# Nanobody substitutions against a FadR-family regulator

The target was a FadR-family DNA-binding transcriptional regulator from Actinomycetes.

Target sequence: MTSPDPAAGGHLERSALGSRVTDLFRAQITDGAWPVGSKIPVEAELVAWSGAGRNTVREAIGSLVQAGLLRREQGRGTFVVSTSDVSASMSRRAASIPRREGLELRLVLDAAAARIAAGRRDEADVTTLLELVRARQEAWVSGDEAARVQADSALHLAVVRATHNTLLVEVYAGLLSVFEEVLVDDVASETDHLAQLHQDLVDAIVAQDGTGAADTMSALLQPMIDELG

Starting nanobody, numbered sequentially along the chain: QLQLQESGPGLVKPSETLSLTCTVSGGPVLGGNYQFGWIRQPPGKGLEWIGHINHRGIIYYNPSLENRVTISVDTSKNQFSLKLSSVTAADTAVYYCARSFPPSIKEEHRGQGTLVTVSS

In silico complex, binder last:
């Protein structure tokens, strides 16, 4: 039987077309034809352009709004606000994450990323990591708390980038605000020991010592988790 | 001065591949700020977008047609082309090449158009 339930067949075909229309619109955002801050074409133009029905176009746009790539501004149109739905989703979730869960997630991600980075890093990664650990130390000497947080985040994001896992980078980037908030107390009270652990982390990755890199990351984060106990 | 000129056979047999070329003068197909693409108008119907090359050189297709359509670029001749496979009578239309300026998807210029008839 080729189609025993016309409604089921019609539903599947419409759902598949809807996904392809959504992917077409998402590609305009991710590929830069619709840059961040720009207004996207109006619904009538998107209907004519995509060849899809009005409801399909509305659903595609609604999906991208829900994903955090677009924002409707009543009376003004629909605007691009982000190019990564994974990062946008993580950022929205991050505001409600309890501190202990944030630290535990950070430990899992950072320790695993450090291990993987040690095995996958290239020479450009090494150059970047060495620059960023030095910049982190310089930010501490400056006394500017915002600079300290930014330099710490840049270093840890660079470790994740050295894994060369694009999805991991997107997930991590979307969680940065949670991780920064969790670290505020530690950043404000940095000790010589904590500074040395960040240098040890980079040194282990440079030496391609995955176990050493993961253990160093655990040494940075486990005491903060234990203090919540 | 911008000119867009379609060329190709006006008659195609069912199940074969429709093939058209657009020759562009007055600006480059790649490396500029414009999108170049194909639209068509079946008899008695409105314009239907087929696909385009965006301003960064990435090619997009109408989701309803993407299984049968290929667009390609020949930068040495400043041309882009359309291949539409497995044609039927429903593919009979006037075919236009066109230019648009992102983020707008509406054509600002189109060629004279060429009628392609699918008939045995």
């Amino acid at each position: 039987m080729t189609s025993p339930d016309p409604a089921a067949g019609g539903h599947l075909e419409r759902s598949a077309l809807g996904s392809r229309v959504t992917d077409l619109f998402r590609a305009q955002i991710t590929d830069g034809a619709w840059p961040v801050g720009s207004k996207i074409p109006v619904e009538a133009e998107l209907v004519a352009w995509s060849g899809a029905g009005r409801n399909t176009v509305r659903e595609a746009i609604g999906s991208l709004v829900q994903a955090g790539l677009l924002r409707r501004e009543q009376g003004r149109g629909t605007f691009v606000v982000s190019t990564s739905d994974v990062s946008a989703s993580m950022s929205r979730r991050a505001a409600s994450i309890p501190r202990r869960e944030g630290l535990e997630l950070r430990l899992v991600l950072d320790a695993a990323a450090a291990r993987i980075a040690a095995g996958r890093r290239d020479e450009a990664d090494v150059t970047t990591l060495l620059e960023l650990v030095r910049a982190r130390q310089e930010a501490w000497v400056s006394g500017d708390e915002a600079a300290r947080v930014q330099a710490d985040s840049a270093l840890h994001l660079a470790v994740v980038r050295a894994t060369h896992n694009t999805l991991l980078v997107e997930v991590y980037a979307g969680l940065l605000s949670v991780f920064e908030e969790v670290l505020v107390d530690d950043v404000a009270s940095e000790t010589d020991h904590l500074a040395q652990l960040h240098q040890d982390l980079v040194d282990a990755i440079v030496a391609q010592d995955g176990t050493g890199a993961a253990d160093t990351m655990s040494a940075l984060l486990q005491p903060m988790i234990d203090e919540l106990g | 001065q911008l000119q867009l000129q379609e060329s190709g056979p006006g008659l195609v047999k069912p199940s074969e591949t429709l093939s058209l070329t657009c020759t562009v003068s007055g600006g480059p197909v790649l490396g500029g700020n414009y999108q170049f693409g194909w639209i068509r108008q079946p008899p008695g119907k409105g314009l239907e977008w087929i696909g385009h090359i965006n301003h960064r050189g990435i090619i997009y297709y109408n989701p309803s047609l993407e299984n049968r359509v290929t667009i390609s670029v020949d930068t040495s001749k400043n041309q882009f082309s359309l291949k539409l496979s497995s044609v039927t009578a429903a593919d009979t239309a006037v075919y236009y090449c066109a230019r648009s300026f992102p983020p707008s998807i509406k054509e600002e210029h189109r060629g004279q158009g060429t009628l392609v008839t699918v008939s045995s």

All structures and outcomes here came from computational prediction, and none was measured in a laboratory.

## Round 1: I58N

The starting nanobody had no reliably modelled position on the target, so no contacts could be assigned to its CDR2 residue Ile58. I58N was predicted to be neutral. With asparagine there, the placement was still uncertain, and the starting design remained the baseline.

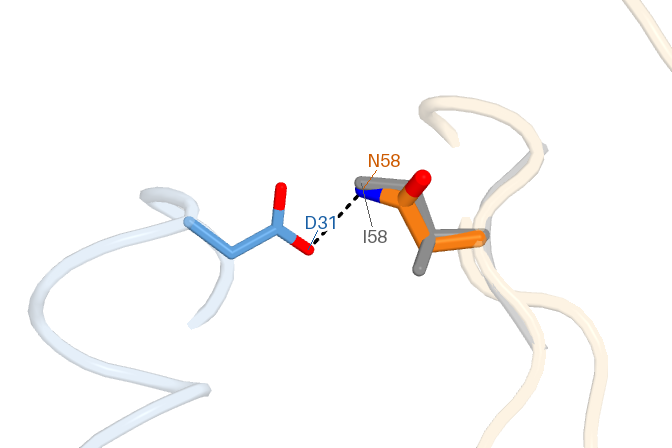
I58N near target Asp31, with the old binder laid onto the new pose (old side chain gray, new one orange, target residues blue). Each close-up shows one of several predicted models, with close polar atoms joined by dashes; the discussion ignores those that don't recur across predictions.

## Round 2: N54S

N54S shortened another CDR2 side chain, Asn54, whose contacts were likewise unknown. Predicted binding was improved, and the variant became the baseline. The nanobody now adopted a defined pose, although Ser54 made no consistent contact with the target, so direct interactions did not explain the gain.

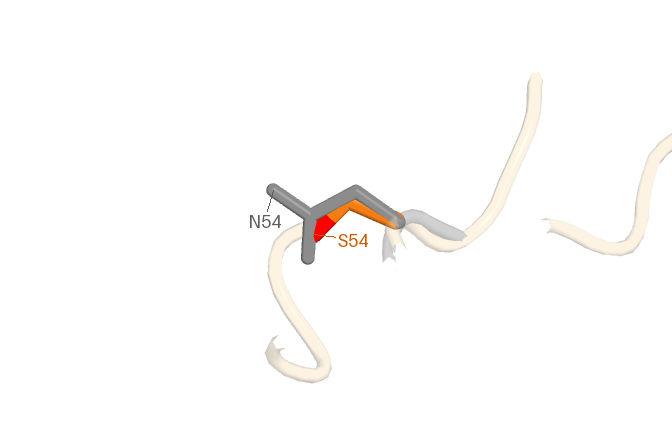
N54S, with the old binder laid onto the new pose and no target residue close enough to draw.

## Round 3: G26I/I58F/P103G

This round altered all three binder loops. Gly26 in CDR1 had no regular partner, Ile58 rested against target Asp31, and Pro103 in CDR3 both packed against target Trp34 and formed a backbone hydrogen bond to it. The combination came out behind in the prediction and was dropped.

Phe58 still met Asp31, and Ile26 gained no partner. Gly103 kept the hydrogen bond but lost the packing. Removing proline's ring and its backbone restraint was a plausible cause, though the substitutions were not separated.

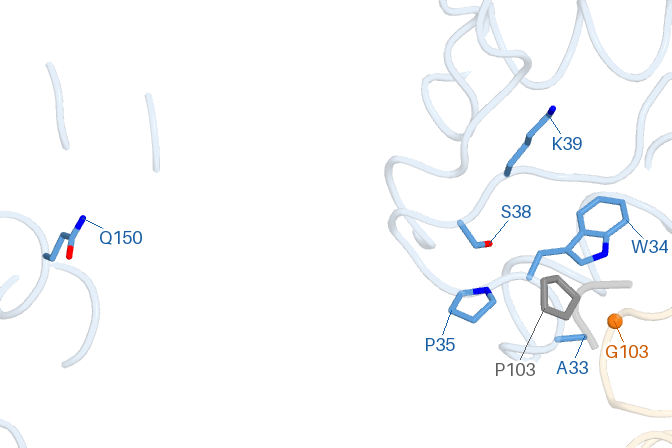
P103G with target Ala33, Trp34, Pro35, Ser38, Lys39 and Gln150.

## Round 4: G26R

G26R placed a long, positively charged side chain at binder Gly26, which had no lasting contact with the target. Predicted binding was unchanged, and the baseline stood. Arg26 found no partner either, suggesting that this position lay outside the interface.

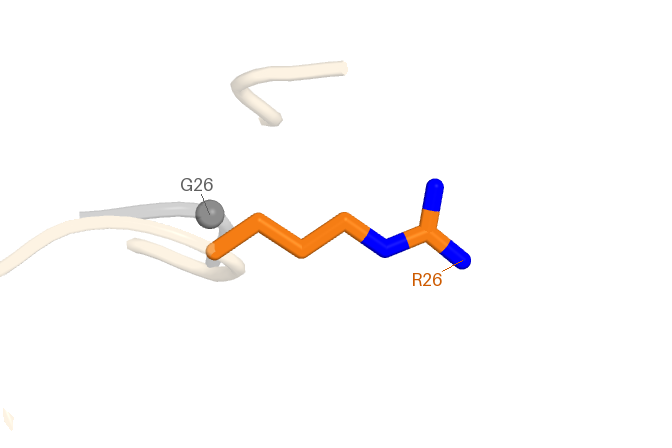
G26R, with no target residue near enough to show.

## Round 5: I58N

I58N was tried again, now with Ser54 present and binder Ile58 lying against target Asp31. Computed binding went up, and the substitution was carried forward.

Asn58 kept the packing and added a hydrogen bond to Asp31. Binder Ser54 also gained a hydrogen bond to that aspartate, binder Tyr60 settled against it, and binder His55 met target Gly32. An amide can donate a hydrogen bond to a carboxylate, so it probably suited this site better than a hydrocarbon. The contrast with round 1 suggested that the benefit depended on Ser54.

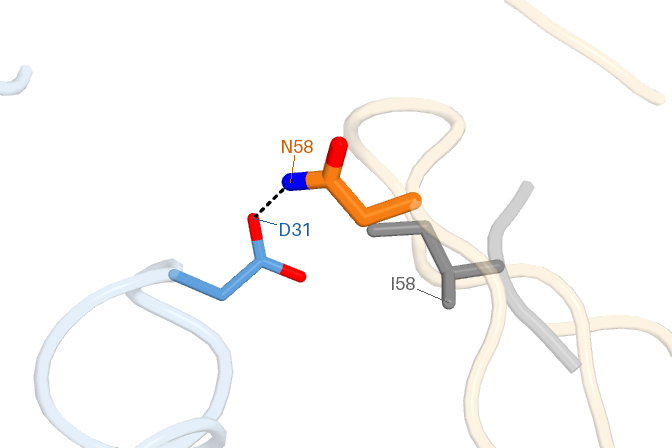
I58N beside target Asp31.

## Round 6: N33S

In CDR1, N33S shortened Asn33, which had no persistent target contact. The substitution was predicted to be harmless but was not kept. Ser33 also lacked a partner, and a new contact between binder Lys106 and target Glu45 brought no evident advantage.

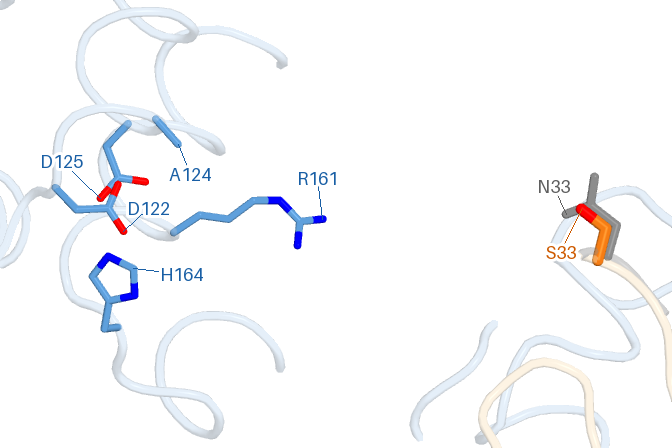
N33S with target Asp122, Ala124, Asp125, Arg161 and His164.

## Round 7: H55Q

H55Q exchanged the ring of CDR2 His55, which lay against target Gly32 and Ala33, for a flexible amide. It was predicted to be strongly deleterious and was discarded. The nanobody could no longer be placed with confidence. A flat ring may have fitted over those two small residues in a way that glutamine could not, despite its ability to form hydrogen bonds.

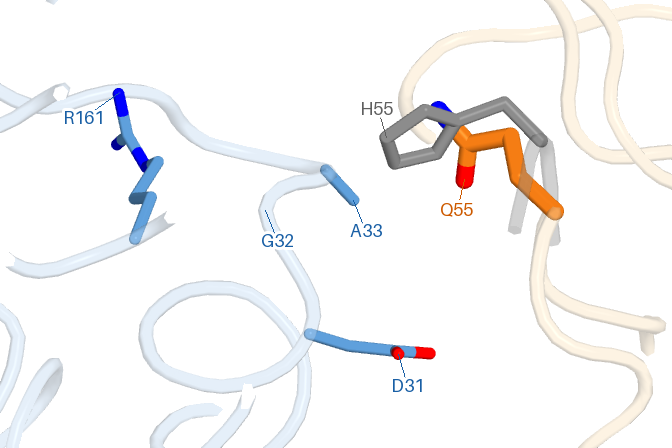
H55Q with target Asp31, Gly32, Ala33 and Arg161.

## Round 8: Q35N

Q35N removed one methylene from CDR1 Gln35, which only grazed target Gln28 and Ala33. Predicted binding was reduced, so glutamine stayed. Asn35 had no stable target contact, and binder His55 lost its packing against target Gly32. The longer side chain may have helped to seat the neighbouring loop as well as reaching the target itself.

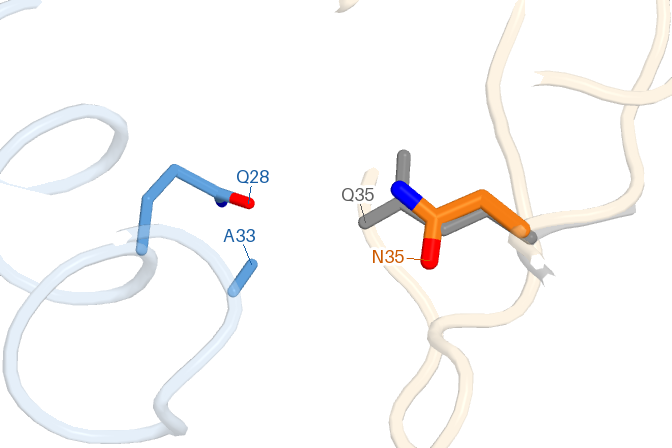
Q35N with target Gln28 and Ala33.

## Round 9: G31Y/H55D/F101T

Of the binder residues replaced here, only His55 consistently touched the target, at Gly32 and Ala33. Gly31 in CDR1 and Phe101 in CDR3 did not. Computed binding went down sharply, and the baseline was retained.

No dependable pose remained. Asp55 lacked a ring and would have brought negative charge near target Asp31, which made it a reasonable suspect after round 7. Either of the other substitutions could also have disturbed its loop.

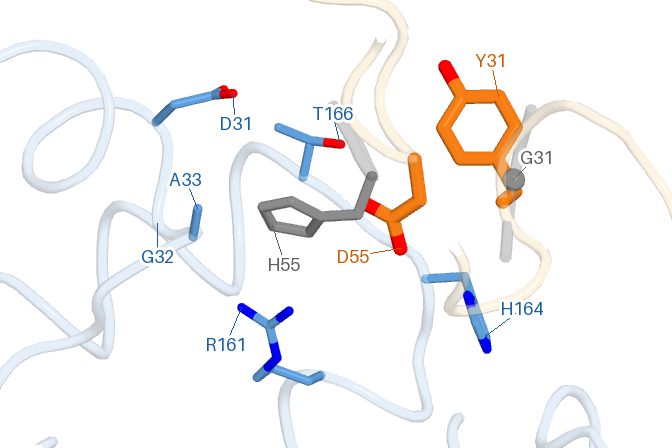
H55D and G31Y laid onto the earlier design's pose, with target Asp31, Gly32, Ala33, Arg161, His164 and Thr166.

## Round 10: N33D

N33D introduced a negative charge at binder Asn33, which had no regular target partner. The variant came out level in the prediction and was not adopted. Asp33 made no lasting contact either. Together with round 6, this suggested that the position tolerated different small polar side chains.

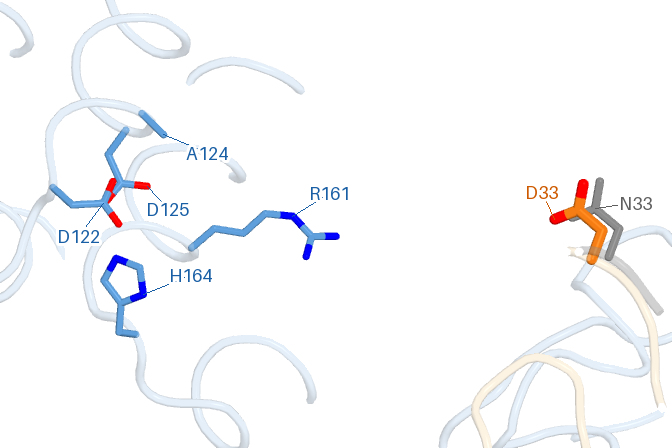
N33D with target Asp122, Ala124, Asp125, Arg161 and His164.

## Round 11: N58M/Y60V/I105F

In the baseline, CDR2 residues Asn58 and Tyr60 both packed against and hydrogen-bonded to target Asp31, and the tyrosine also covered target Leu24 and Ala27. Ile105 in CDR3 sat against target Pro41, Glu45, Leu46 and Trp49. Replacing all three was predicted to be very harmful, and the variant was set aside.

Its placement was too uncertain to assign contacts. Methionine and valine could not supply the side-chain hydrogen bonds to Asp31, and phenylalanine may have crowded the site of Ile105, but their separate effects were unresolved.

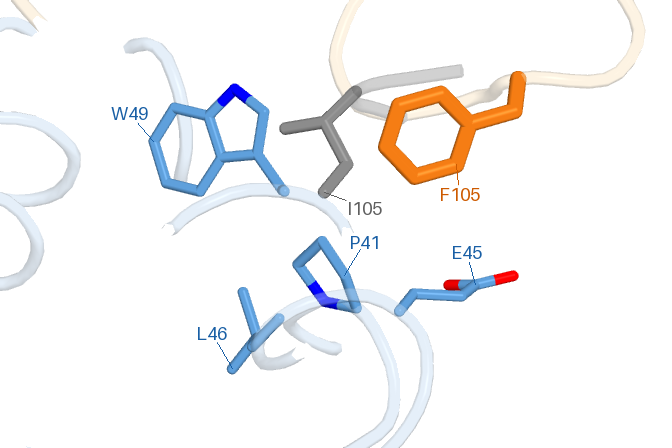
I105F laid onto the earlier design's pose, with target Pro41, Glu45, Leu46 and Trp49.

## Round 12: G32N

G32N added a side chain to the binder's own Gly32, a CDR1 residue without sustained target contact. Predicted binding was greatly reduced, so glycine was retained. The complex lost its defined pose, which direct contacts did not explain. Glycine may have permitted a tight turn or a close fit that asparagine disrupted.

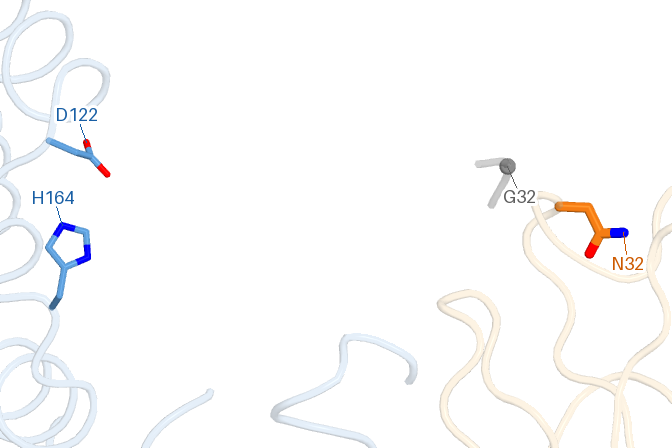
G32N with target Asp122 and His164.

## Round 13: G31S/I105V/E107F

These substitutions involved Gly31 in CDR1 and Glu107 in CDR3, both without regular target partners, and binder Ile105, which touched target Pro41, Glu45, Leu46 and Trp49. The variant came out ahead in the prediction and became the baseline.

Val105 kept the contacts with Pro41 and Trp49, Phe107 brushed that same tryptophan, and Ser31 had no partner. The unchanged binder Lys106 gained packing and a salt bridge with target Glu45. A smaller residue at 105, or the removal of a negative charge at 107, may have helped this pair form, but no single substitution could be credited.

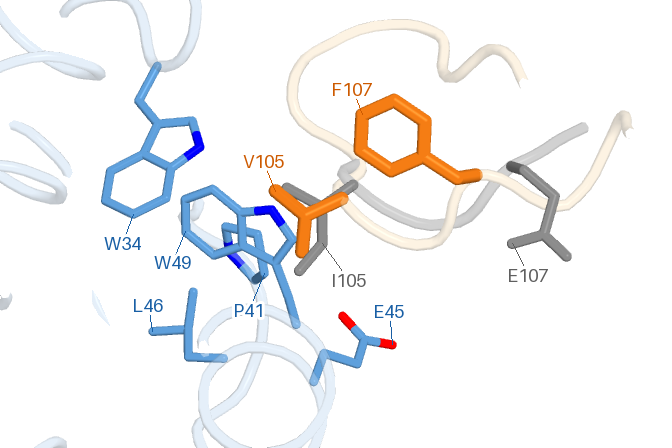
I105V and E107F with target Trp34, Pro41, Glu45, Leu46 and Trp49.

## Round 14: R56N/K106N/F107Y

Before these substitutions, CDR2 Arg56 leaned on target Asp31, while in CDR3 Lys106 formed the salt bridge with target Glu45 and Phe107 lightly touched target Trp49. The variant came out far behind in the prediction and was rejected.

The pose shifted, and binder His55 lost contact with target Ala33. Asn56 only skimmed Asp31, Asn106 offered Glu45 a hydrogen bond in place of the salt bridge, and Tyr107 still grazed Trp49. Losing two positive charges beside acidic target residues was a likely cause, although neither loss was tested alone.

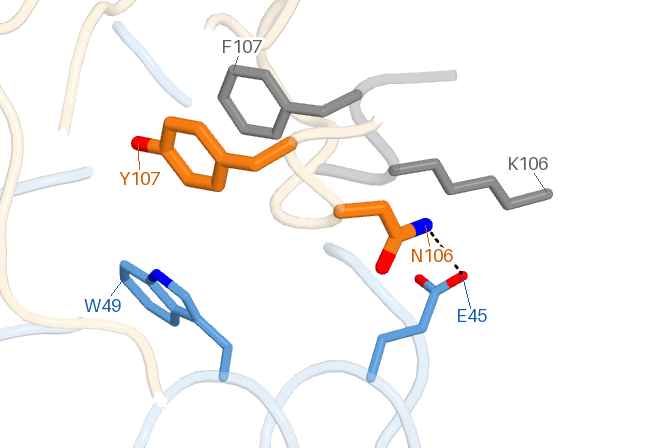
K106N and F107Y with target Glu45 and Trp49.

## Round 15: H55F

H55F put a nonpolar ring in place of binder His55, which now contacted target Asp31, Gly32 and Ala33. The substitution was predicted to be neutral, and histidine stayed in the baseline.

Phe55 still covered Gly32 and Ala33. Elsewhere, binder Arg56 gained a salt bridge with Asp31, while binder Pro63 lost contact with target Leu24. Set beside the glutamine and aspartate variants, this suggested that ring shape mattered more than polarity at position 55.

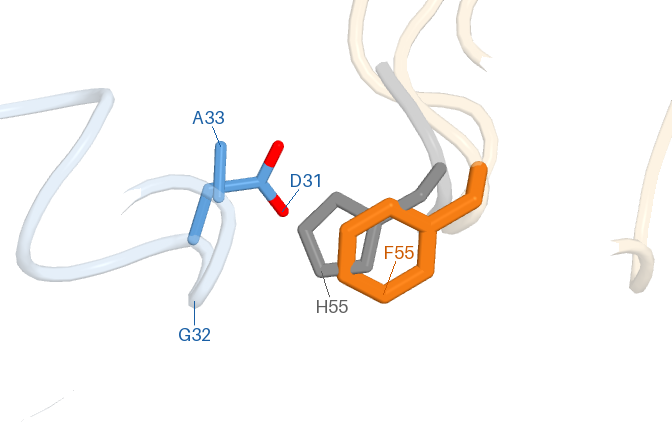
H55F with target Asp31, Gly32 and Ala33, the old binder laid onto the new pose.

## Round 16: R56K

R56K changed the shape but kept the charge of binder Arg56, which rested against target Asp31. Predicted binding was unchanged, and arginine was retained. Lys56 preserved the packing and hydrogen-bonded to the backbone of Asp31. Either long, positive side chain seemed to suit this acidic neighbour.

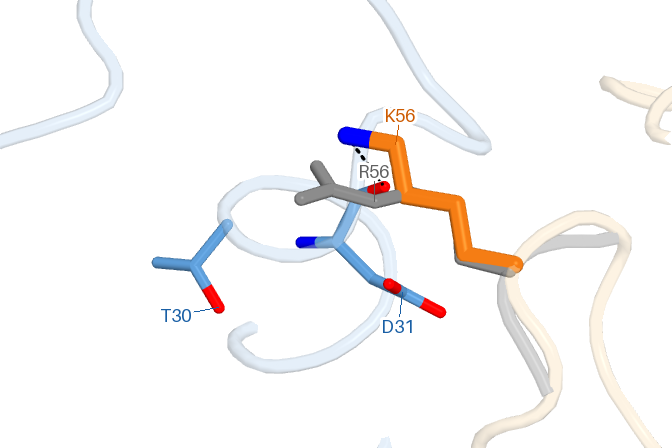
R56K with target Thr30 and Asp31.

## The best design and what the predictions favored

The best design was the round 13 variant, carrying G31S/N54S/I58N/I105V/E107F. Its predicted binding was greatly improved over the start, and its interface was modelled with moderate confidence.

Final nanobody: QLQLQESGPGLVKPSETLSLTCTVSGGPVLSGNYQFGWIRQPPGKGLEWIGHISHRGNIYYNPSLENRVTISVDTSKNQFSLKLSSVTAADTAVYYCARSFPPSVKFEHRGQGTLVTVSS

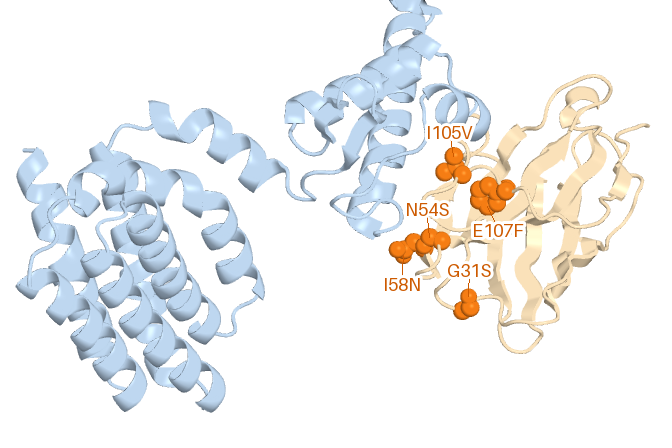
The final complex, with the target pale blue, the binder pale orange and side chains that differ from the start as orange spheres.

The predictions favored a CDR2 that surrounded target Asp31 with hydrogen-bond donors: Ser54, Asn58 and Tyr60, whose ring also lay against target Leu24 and Ala27. Alongside them, the preferred binders had a flat ring at 55 over target Gly32 and Ala33, and arginine or lysine at 56.

In CDR3, Pro102 met target Ala33, and Pro103 engaged target Trp34 through packing and a backbone hydrogen bond. The favored loop also had a branched aliphatic residue at 105 against target Pro41 and Trp49, and a lysine at 106 paired with target Glu45.

Other modelled contacts were never probed by substitution. Binder His52 and framework Trp49 packed against the target's Trp49, and the framework tryptophan also reached target Leu24. Binder Pro63 touched target Arg20 and Leu24, with a backbone hydrogen bond to the arginine, which also formed a salt bridge with binder Glu66.

On the binder, the predictions disfavored removing the ring at 55, shortening Gln35 and replacing Gly32 with asparagine. With less certainty, because the substitutions came in groups, they also argued against giving up Pro103, the donors at 58 and 60, or the positive charges at 56 and 106.